# Substitutions in a nanobody against a Bacteroidales thioredoxin-like protein

Our starting design was a nanobody modelled against a helix and neighbouring loops of a thioredoxin-like fold domain-containing protein from Bacteroidales. Every structure and outcome here was predicted computationally, and none was tested by experiment.

Target sequence: MEIIVLGTGCPNCKTTYDRVAKVMADTNSTATLKKEEDILEIVKYNIMSLPAVVVDGEVKIKGYVPTEEEIKQVIN

Starting nanobody: EVQLVESGGGLVQPGRSLTLSCAASGFPVSTWATGWYRQAPGKQRELVAAIRSRGTIYADSVKGRFTISRDNAKNSIYLQMNSLRPEDTALYYCAAWSKTYDLFYWGQGTQVTVSS

Backbone model:
């Protein structure tokens, strides 16, 4: 399982990344977590809003900072 | 204030060419990422092409037919559309992206219709 947080380093994108990392730690996840900050790579996902969370190549969350509960739902 | 104004749309026959222009103000096209999206009736808006200082990308459906470019002196972005097909019929939007705020800025769109 690969989790990618899409965003260019804005505060909301940093918060999203940190929350995903926290949920992964709390659930002892073995998934990999990455950031994608290059806008040309980000727009390949055909999204029009950030931040976004991608799980195994599928956009699960876009356009807002997800709660820990929402993150648990998409990475389990 | 960021503004994007598209022009150059119209009705063209299949196989012909058309050039879209986007006049940008409020930011330098030389340093921002910019691009073109399109929306056909009943469909979601989709990426056509994007450009920044170190690269371009194209949707697979337009590779080899469309070319994005920019003119830093005129602060403008262009989309050269060759070998047009009826499937290219859509409202074409110029877009810009602010790294600081994670915001997409949009123009009002210019209509391209490819029909016999």
């Amino acid at each position: 399982m690969e989790i990618i947080v899409l965003g260019t380093g804005c505060p909301n994108c940093k918060t999203t990344y940190d929350r995903v990392a926290k949920v992964m730690a709390d659930t002892n996840s073995t998934a990999t977590l990455k950031k994608e900050e290059d806008i040309l790579e980000i727009v390949k996902y055909n999204i029009m809003s950030l931040p976004a969370v991608v799980v195994d190549g599928e956009v699960k969350i876009k356009g807002y900072v997800p709660t820990e509960e929402e993150i648990k739902q998409v990475i389990n | 204030e960021v503004q994007l104004v598209e022009s150059g749309g119209g009705l063209v026959q299949p196989g012909r060419s058309l050039t879209l222009s986007c006049a940008a103000s409020g930011f330098p096209v030389s340093t921002w990422a910019t691009g073109w999206y399109r929306q056909a009736p009943g469909k979601q808006r989709e990426l056509v092409a994007a450009i920044r200082s170190r690269g371009t990308i194209y949707a697979d459906s337009v590779k080899g037919r469309f070319t994005i470019s920019r003119d830093n002196a005129k602060n403008s972005i262009y989309l050269q559309m060759n070998s047009l097909r009826p499937e290219d019929t859509a409202l074409y939007y110029c877009a810009a992206w602010s790294k600081t705020y994670d915001l997409f800025y949009w123009g009002q769109g210019t209509q391209v219709t490819v029909s016999s």

We numbered each chain sequentially, without an antibody scheme. Along the target helix, binder A33 met I39, L47 met V43, and I57 lay against L40 and K44. Binder R52 formed a salt bridge with target D38, while R45, F104 and W106 gathered around target M48. From CDR3, W97, K99 and D102 reached the target loop at T8.

## Trial 1: I51->P

With I51->P in CDR2, the modelled interface deteriorated relative to the start, our reference. Isoleucine had only grazed target L40, yet the variant could not be placed reliably. Proline may have distorted the backbone supporting CDR2.

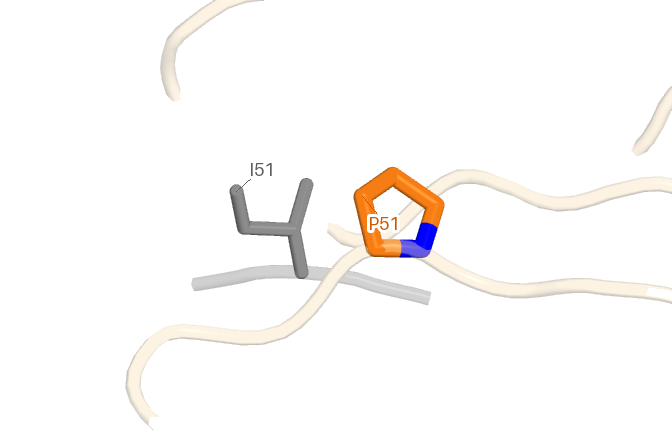
I51->P, with no target residue near enough to draw; close-ups show old side chains in gray, new ones in orange and target residues in blue. These views use one predicted model apiece and draw its polar contacts as dashes; only those that persist from model to model count as bonds in the text.

## Trial 2: A50->W and D102->T

Combining A50->W with D102->T gave a poorer predicted binder. A50 in CDR2 had brushed target L40 and V43, while D102 had hydrogen-bonded to target T8 and touched C10 and L50. No dependable pose emerged. Tryptophan may have crowded the helix, or threonine fallen short of the loop.

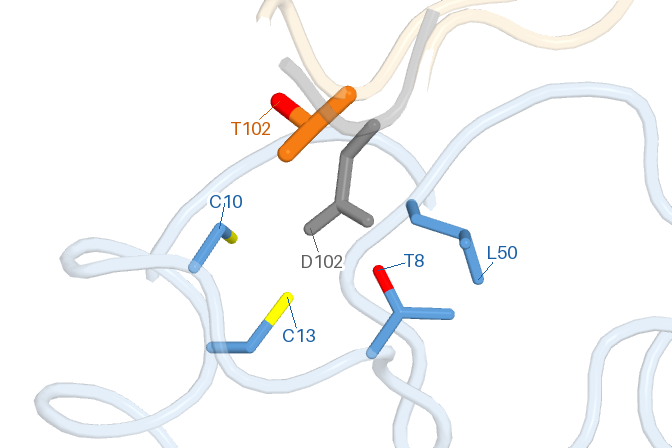
D102->T with target T8, C10, C13 and L50.

## Trial 3: W97->F and D102->Q

W97->F with D102->Q left predicted binding about the same, so the reference stood. F97 kept tryptophan's contacts with target T8 and I39 and added L50. Q102 kept the T8 hydrogen bond but lost L50, so the changes may have offset each other.

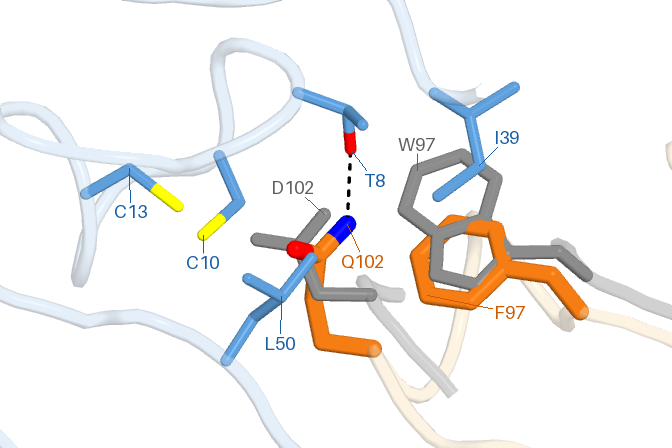
W97->F and D102->Q with target T8, C10, C13, I39 and L50.

## Trial 4: A50->N and K99->Q

After A50->N and K99->Q, predicted binding was weaker. K99 had made a backbone hydrogen bond with target T8, but the variant's placement was too uncertain to read. Polar asparagine may have suited the hydrophobic target residues L40 and V43 poorly, though it was not tested alone.

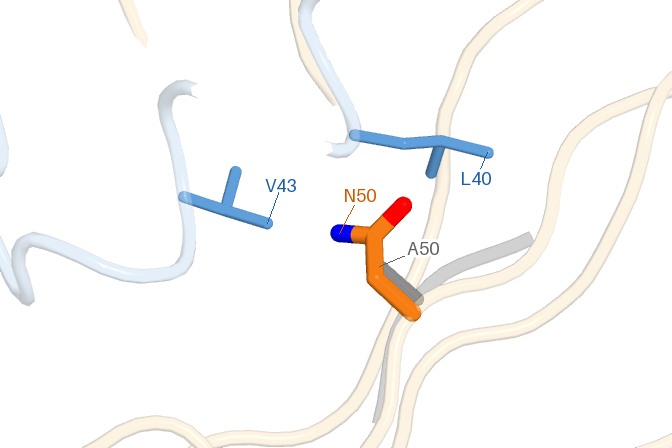
A50->N with target L40 and V43.

## Trial 5: R52->Y and D102->Q

R52->Y together with D102->Q weakened the modelled interaction. The complex had no trustworthy pose, and neutral tyrosine could not replace arginine's salt bridge to target D38. That loss was a plausible cause, since Q102 had been tolerated in trial 3, albeit alongside F97.

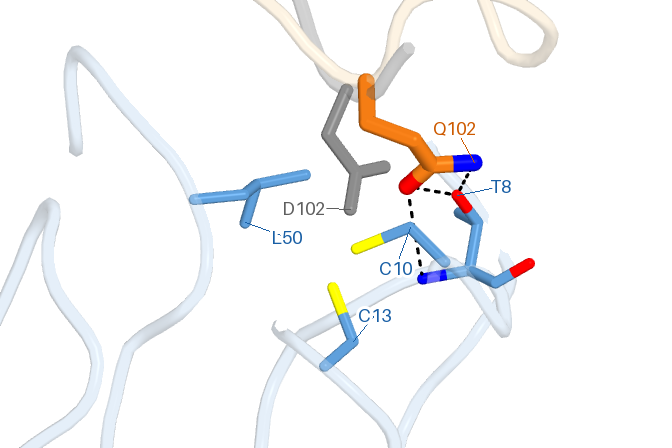
D102->Q with target T8, C10, C13 and L50.

## Trial 6: G55->R and W97->F

With G55->R and W97->F, the modelled interface improved, and both entered the reference. Glycine in CDR2 had scarcely reached target L40. R55 rested against it and took over the D38 salt bridge from binder R52, while F97 again added target L50. Charge pairing, hydrophobic packing or both could have helped.

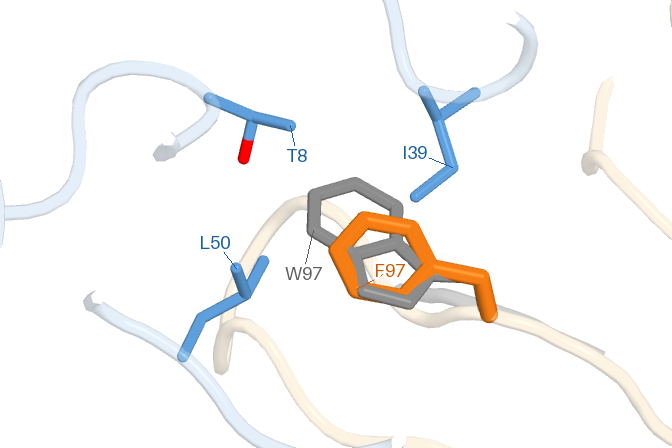
W97->F with target T8, I39 and L50.

## Trial 7: K99->Q

K99->Q alone made no appreciable difference to predicted binding and was not kept. Lysine lay against target T8 in the reference, whereas glutamine only skimmed it, suggesting that this packing contributed little.

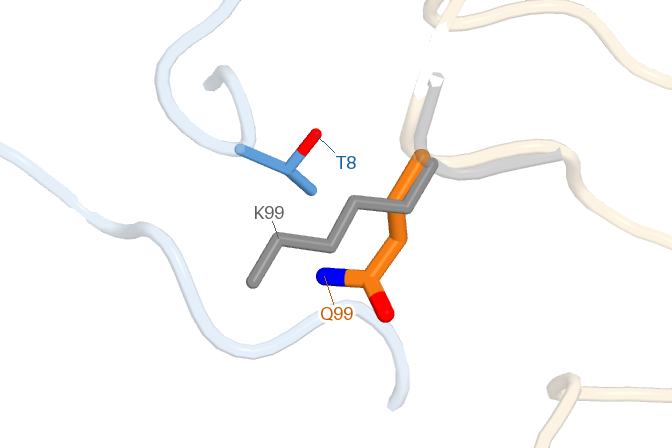
K99->Q with target T8.

## Trial 8: I57->Y

The CDR2 substitution I57->Y produced a poorer predicted binder. Isoleucine had spanned target L40 and K44, but tyrosine retained only K44. A branched aliphatic side chain apparently fitted the helix's leucine better than a long, flat ring.

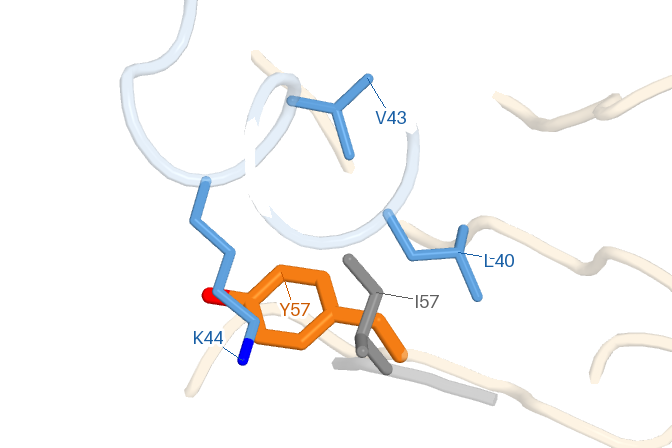
I57->Y with target L40, V43 and K44.

## Trial 9: I57->Y and F104->Y

When I57->Y came with F104->Y, the modelled interaction got weaker. Y57 again lost target L40, and Y104 in CDR3 kept target M48 but lost V43. Because I57->Y was unfavorable alone, we could not tell what the added hydroxyl at 104 cost, if anything.

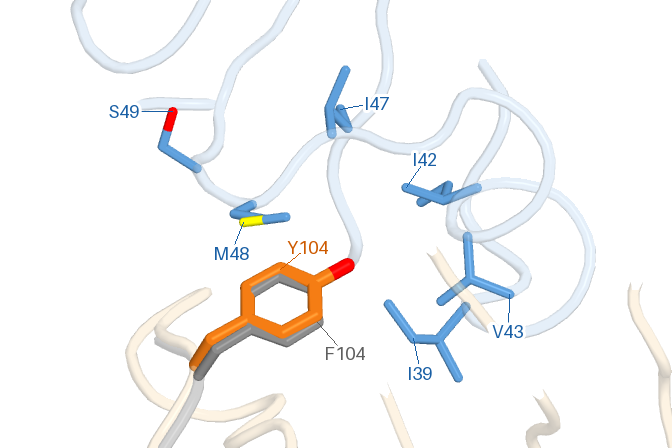
F104->Y with target I39, I42, V43, I47, M48 and S49.

## Trial 10: K99->Q and D102->H

K99->Q plus D102->H strengthened predicted binding, giving a new reference. Q99 hydrogen-bonded to the backbone of target T8. H102 preserved aspartate's hydrogen bond to T8 and its C10 contact, and exchanged packing against L50 for packing against T8. Since K99->Q alone had been neutral, the gain probably needed histidine's polar ring, perhaps in cooperation with glutamine.

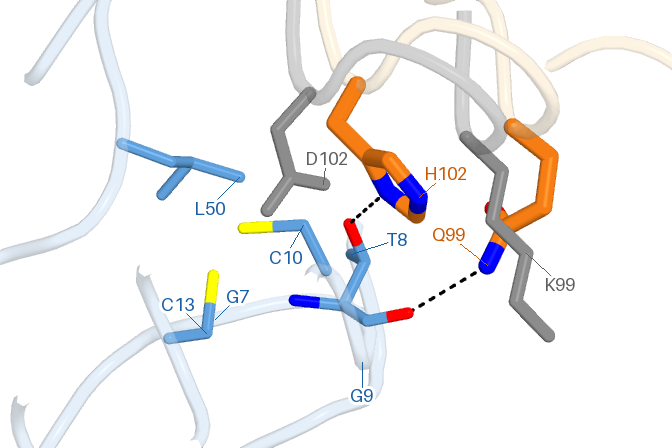
K99->Q and D102->H with target G7, T8, G9, C10, C13 and L50.

## Trial 11: R55->Y and H102->Q

With R55->Y and H102->Q, the modelled interface deteriorated sharply. R55 had by then been bridging both target D38 and E41; tyrosine lost those salt bridges and hardly reached L40. Q102 still hydrogen-bonded to target T8 but no longer packed against it. Either loss could have mattered, and a new hydrogen bond from binder Q99 to T8 did not compensate.

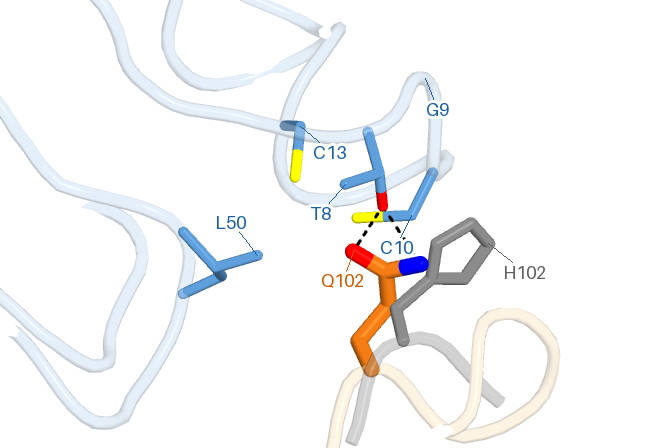
H102->Q with target T8, G9, C10, C13 and L50.

## Trial 12: A50->R and F97->Y

Pairing A50->R with F97->Y made a far poorer predicted binder. Without a credible pose, we could only infer why. Arginine brought bulk and charge toward target L40 and V43, while tyrosine added a hydroxyl where F97 had met target T8, I39 and L50. Both introduced polarity into largely hydrophobic surroundings.

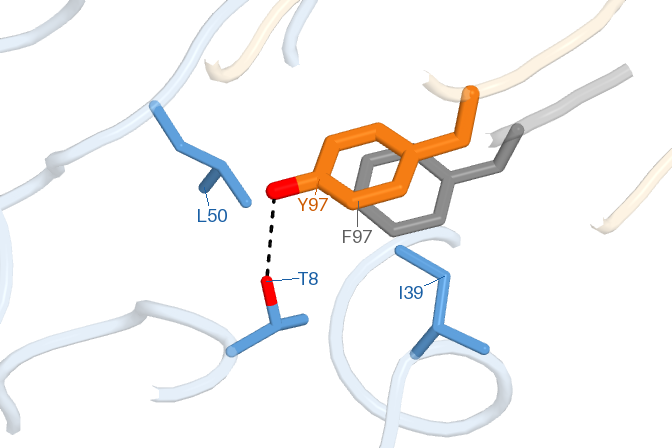
F97->Y with target T8, I39 and L50.

## Trial 13: H102->R

H102->R weakened predicted binding. Arginine kept target C10 but lost histidine's hydrogen bond and packing with T8. Binder Q99 also lost its bond to the T8 backbone, although F104 gained target I39. The longer side chain seemed to disturb the arrangement around this loop.

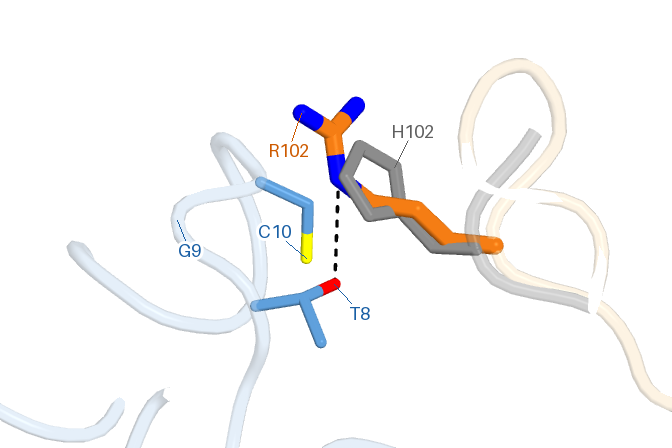
H102->R with target T8, G9 and C10.

## Trial 14: R55->H and F104->V

Following R55->H and F104->V, the modelled interaction got much weaker. No reliable placement remained. Histidine, shorter and mostly neutral, was unlikely to sustain salt bridges with target D38 and E41, and valine offered target V43 and M48 less surface. We could not separate the two effects.

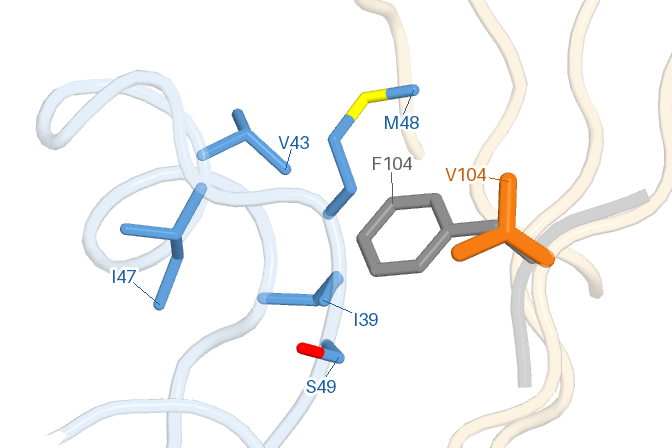
F104->V with target I39, V43, I47, M48 and S49.

## Trial 15: R55->E

The charge reversal R55->E yielded a poorer predicted binder. Glutamate still lay against target L40, and binder F104 gained target I39, but a negative charge now sat near target D38 and E41. With the L40 contact preserved, this single substitution argued that charge mattered at 55.

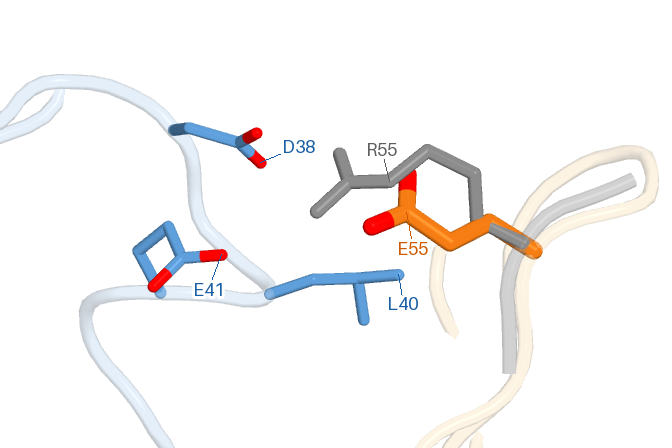
R55->E with target D38, L40 and E41.

## Trial 16: P28->A

P28->A in CDR1 left the modelled interaction essentially unchanged, and the reference stayed. Neither residue made a consistent contact with the target.

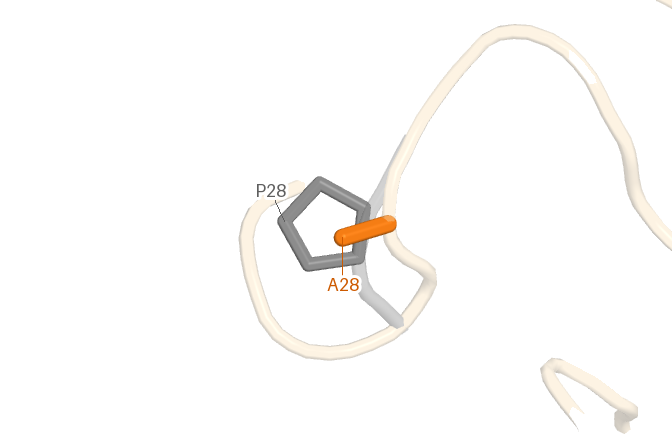
P28->A, with no target residue near enough to draw.

## Trial 17: A50->I

A50->I gave a better predicted binder and was kept. Isoleucine settled against target L40 and V43, which alanine had only brushed. Binder F104 shifted from target V43 to I39, and binder A33 lost I39. A medium-sized hydrophobic side chain apparently filled a gap. Tryptophan may have been too large there, and asparagine and arginine too polar, though each had come with another substitution.

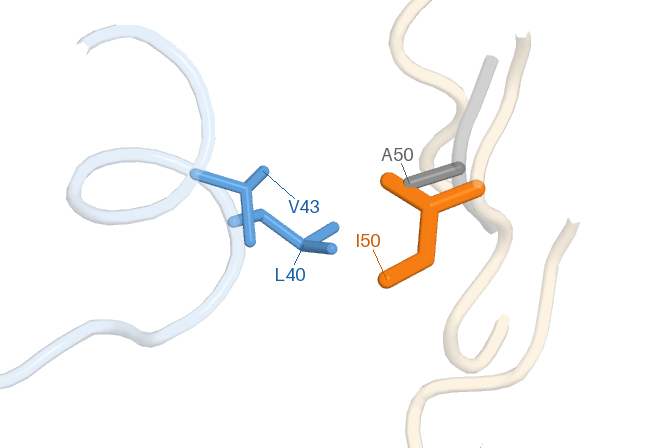
A50->I with target L40 and V43.

## The final design and what the predictions favored

Trial 17 gave the best design, a far better predicted binder than the start, with a confidently modelled interface. It carried A50->I, G55->R, W97->F, K99->Q and D102->H.

Final nanobody: EVQLVESGGGLVQPGRSLTLSCAASGFPVSTWATGWYRQAPGKQRELVAIIRSRRTIYADSVKGRFTISRDNAKNSIYLQMNSLRPEDTALYYCAAFSQTYHLFYWGQGTQVTVSS

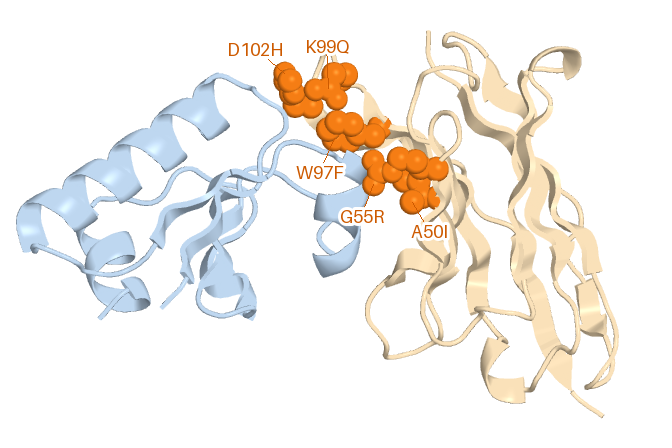
The final complex, with the target pale blue, the binder pale orange and side chains that differ from the start as orange spheres.

So what did this target want? The predictions favored hydrophobic cover for its helix, with branched aliphatic residues at binder positions 50 and 57 along target L40, V43 and K44. Phenylalanines at 97 and 104 met target I39 and reached L50 and M48 respectively. Framework Y37, R45 and W106 also surrounded M48, and R45 and L47 made backbone hydrogen bonds with target N46, though these framework positions were never varied.

Around that core, the predictions favored a long, positive side chain at binder 55, facing target D38 and E41. At the target's T8 loop, they favored histidine at 102, able both to pack and to hydrogen-bond, accompanied by Q99.

They argued against proline at binder 51, negative charge at 55, tyrosine at 57 and arginine at 102. Less certainly, because the evidence came from paired substitutions, they disfavored polar or very bulky residues at 50, a hydroxyl at 97 and a small side chain at 104.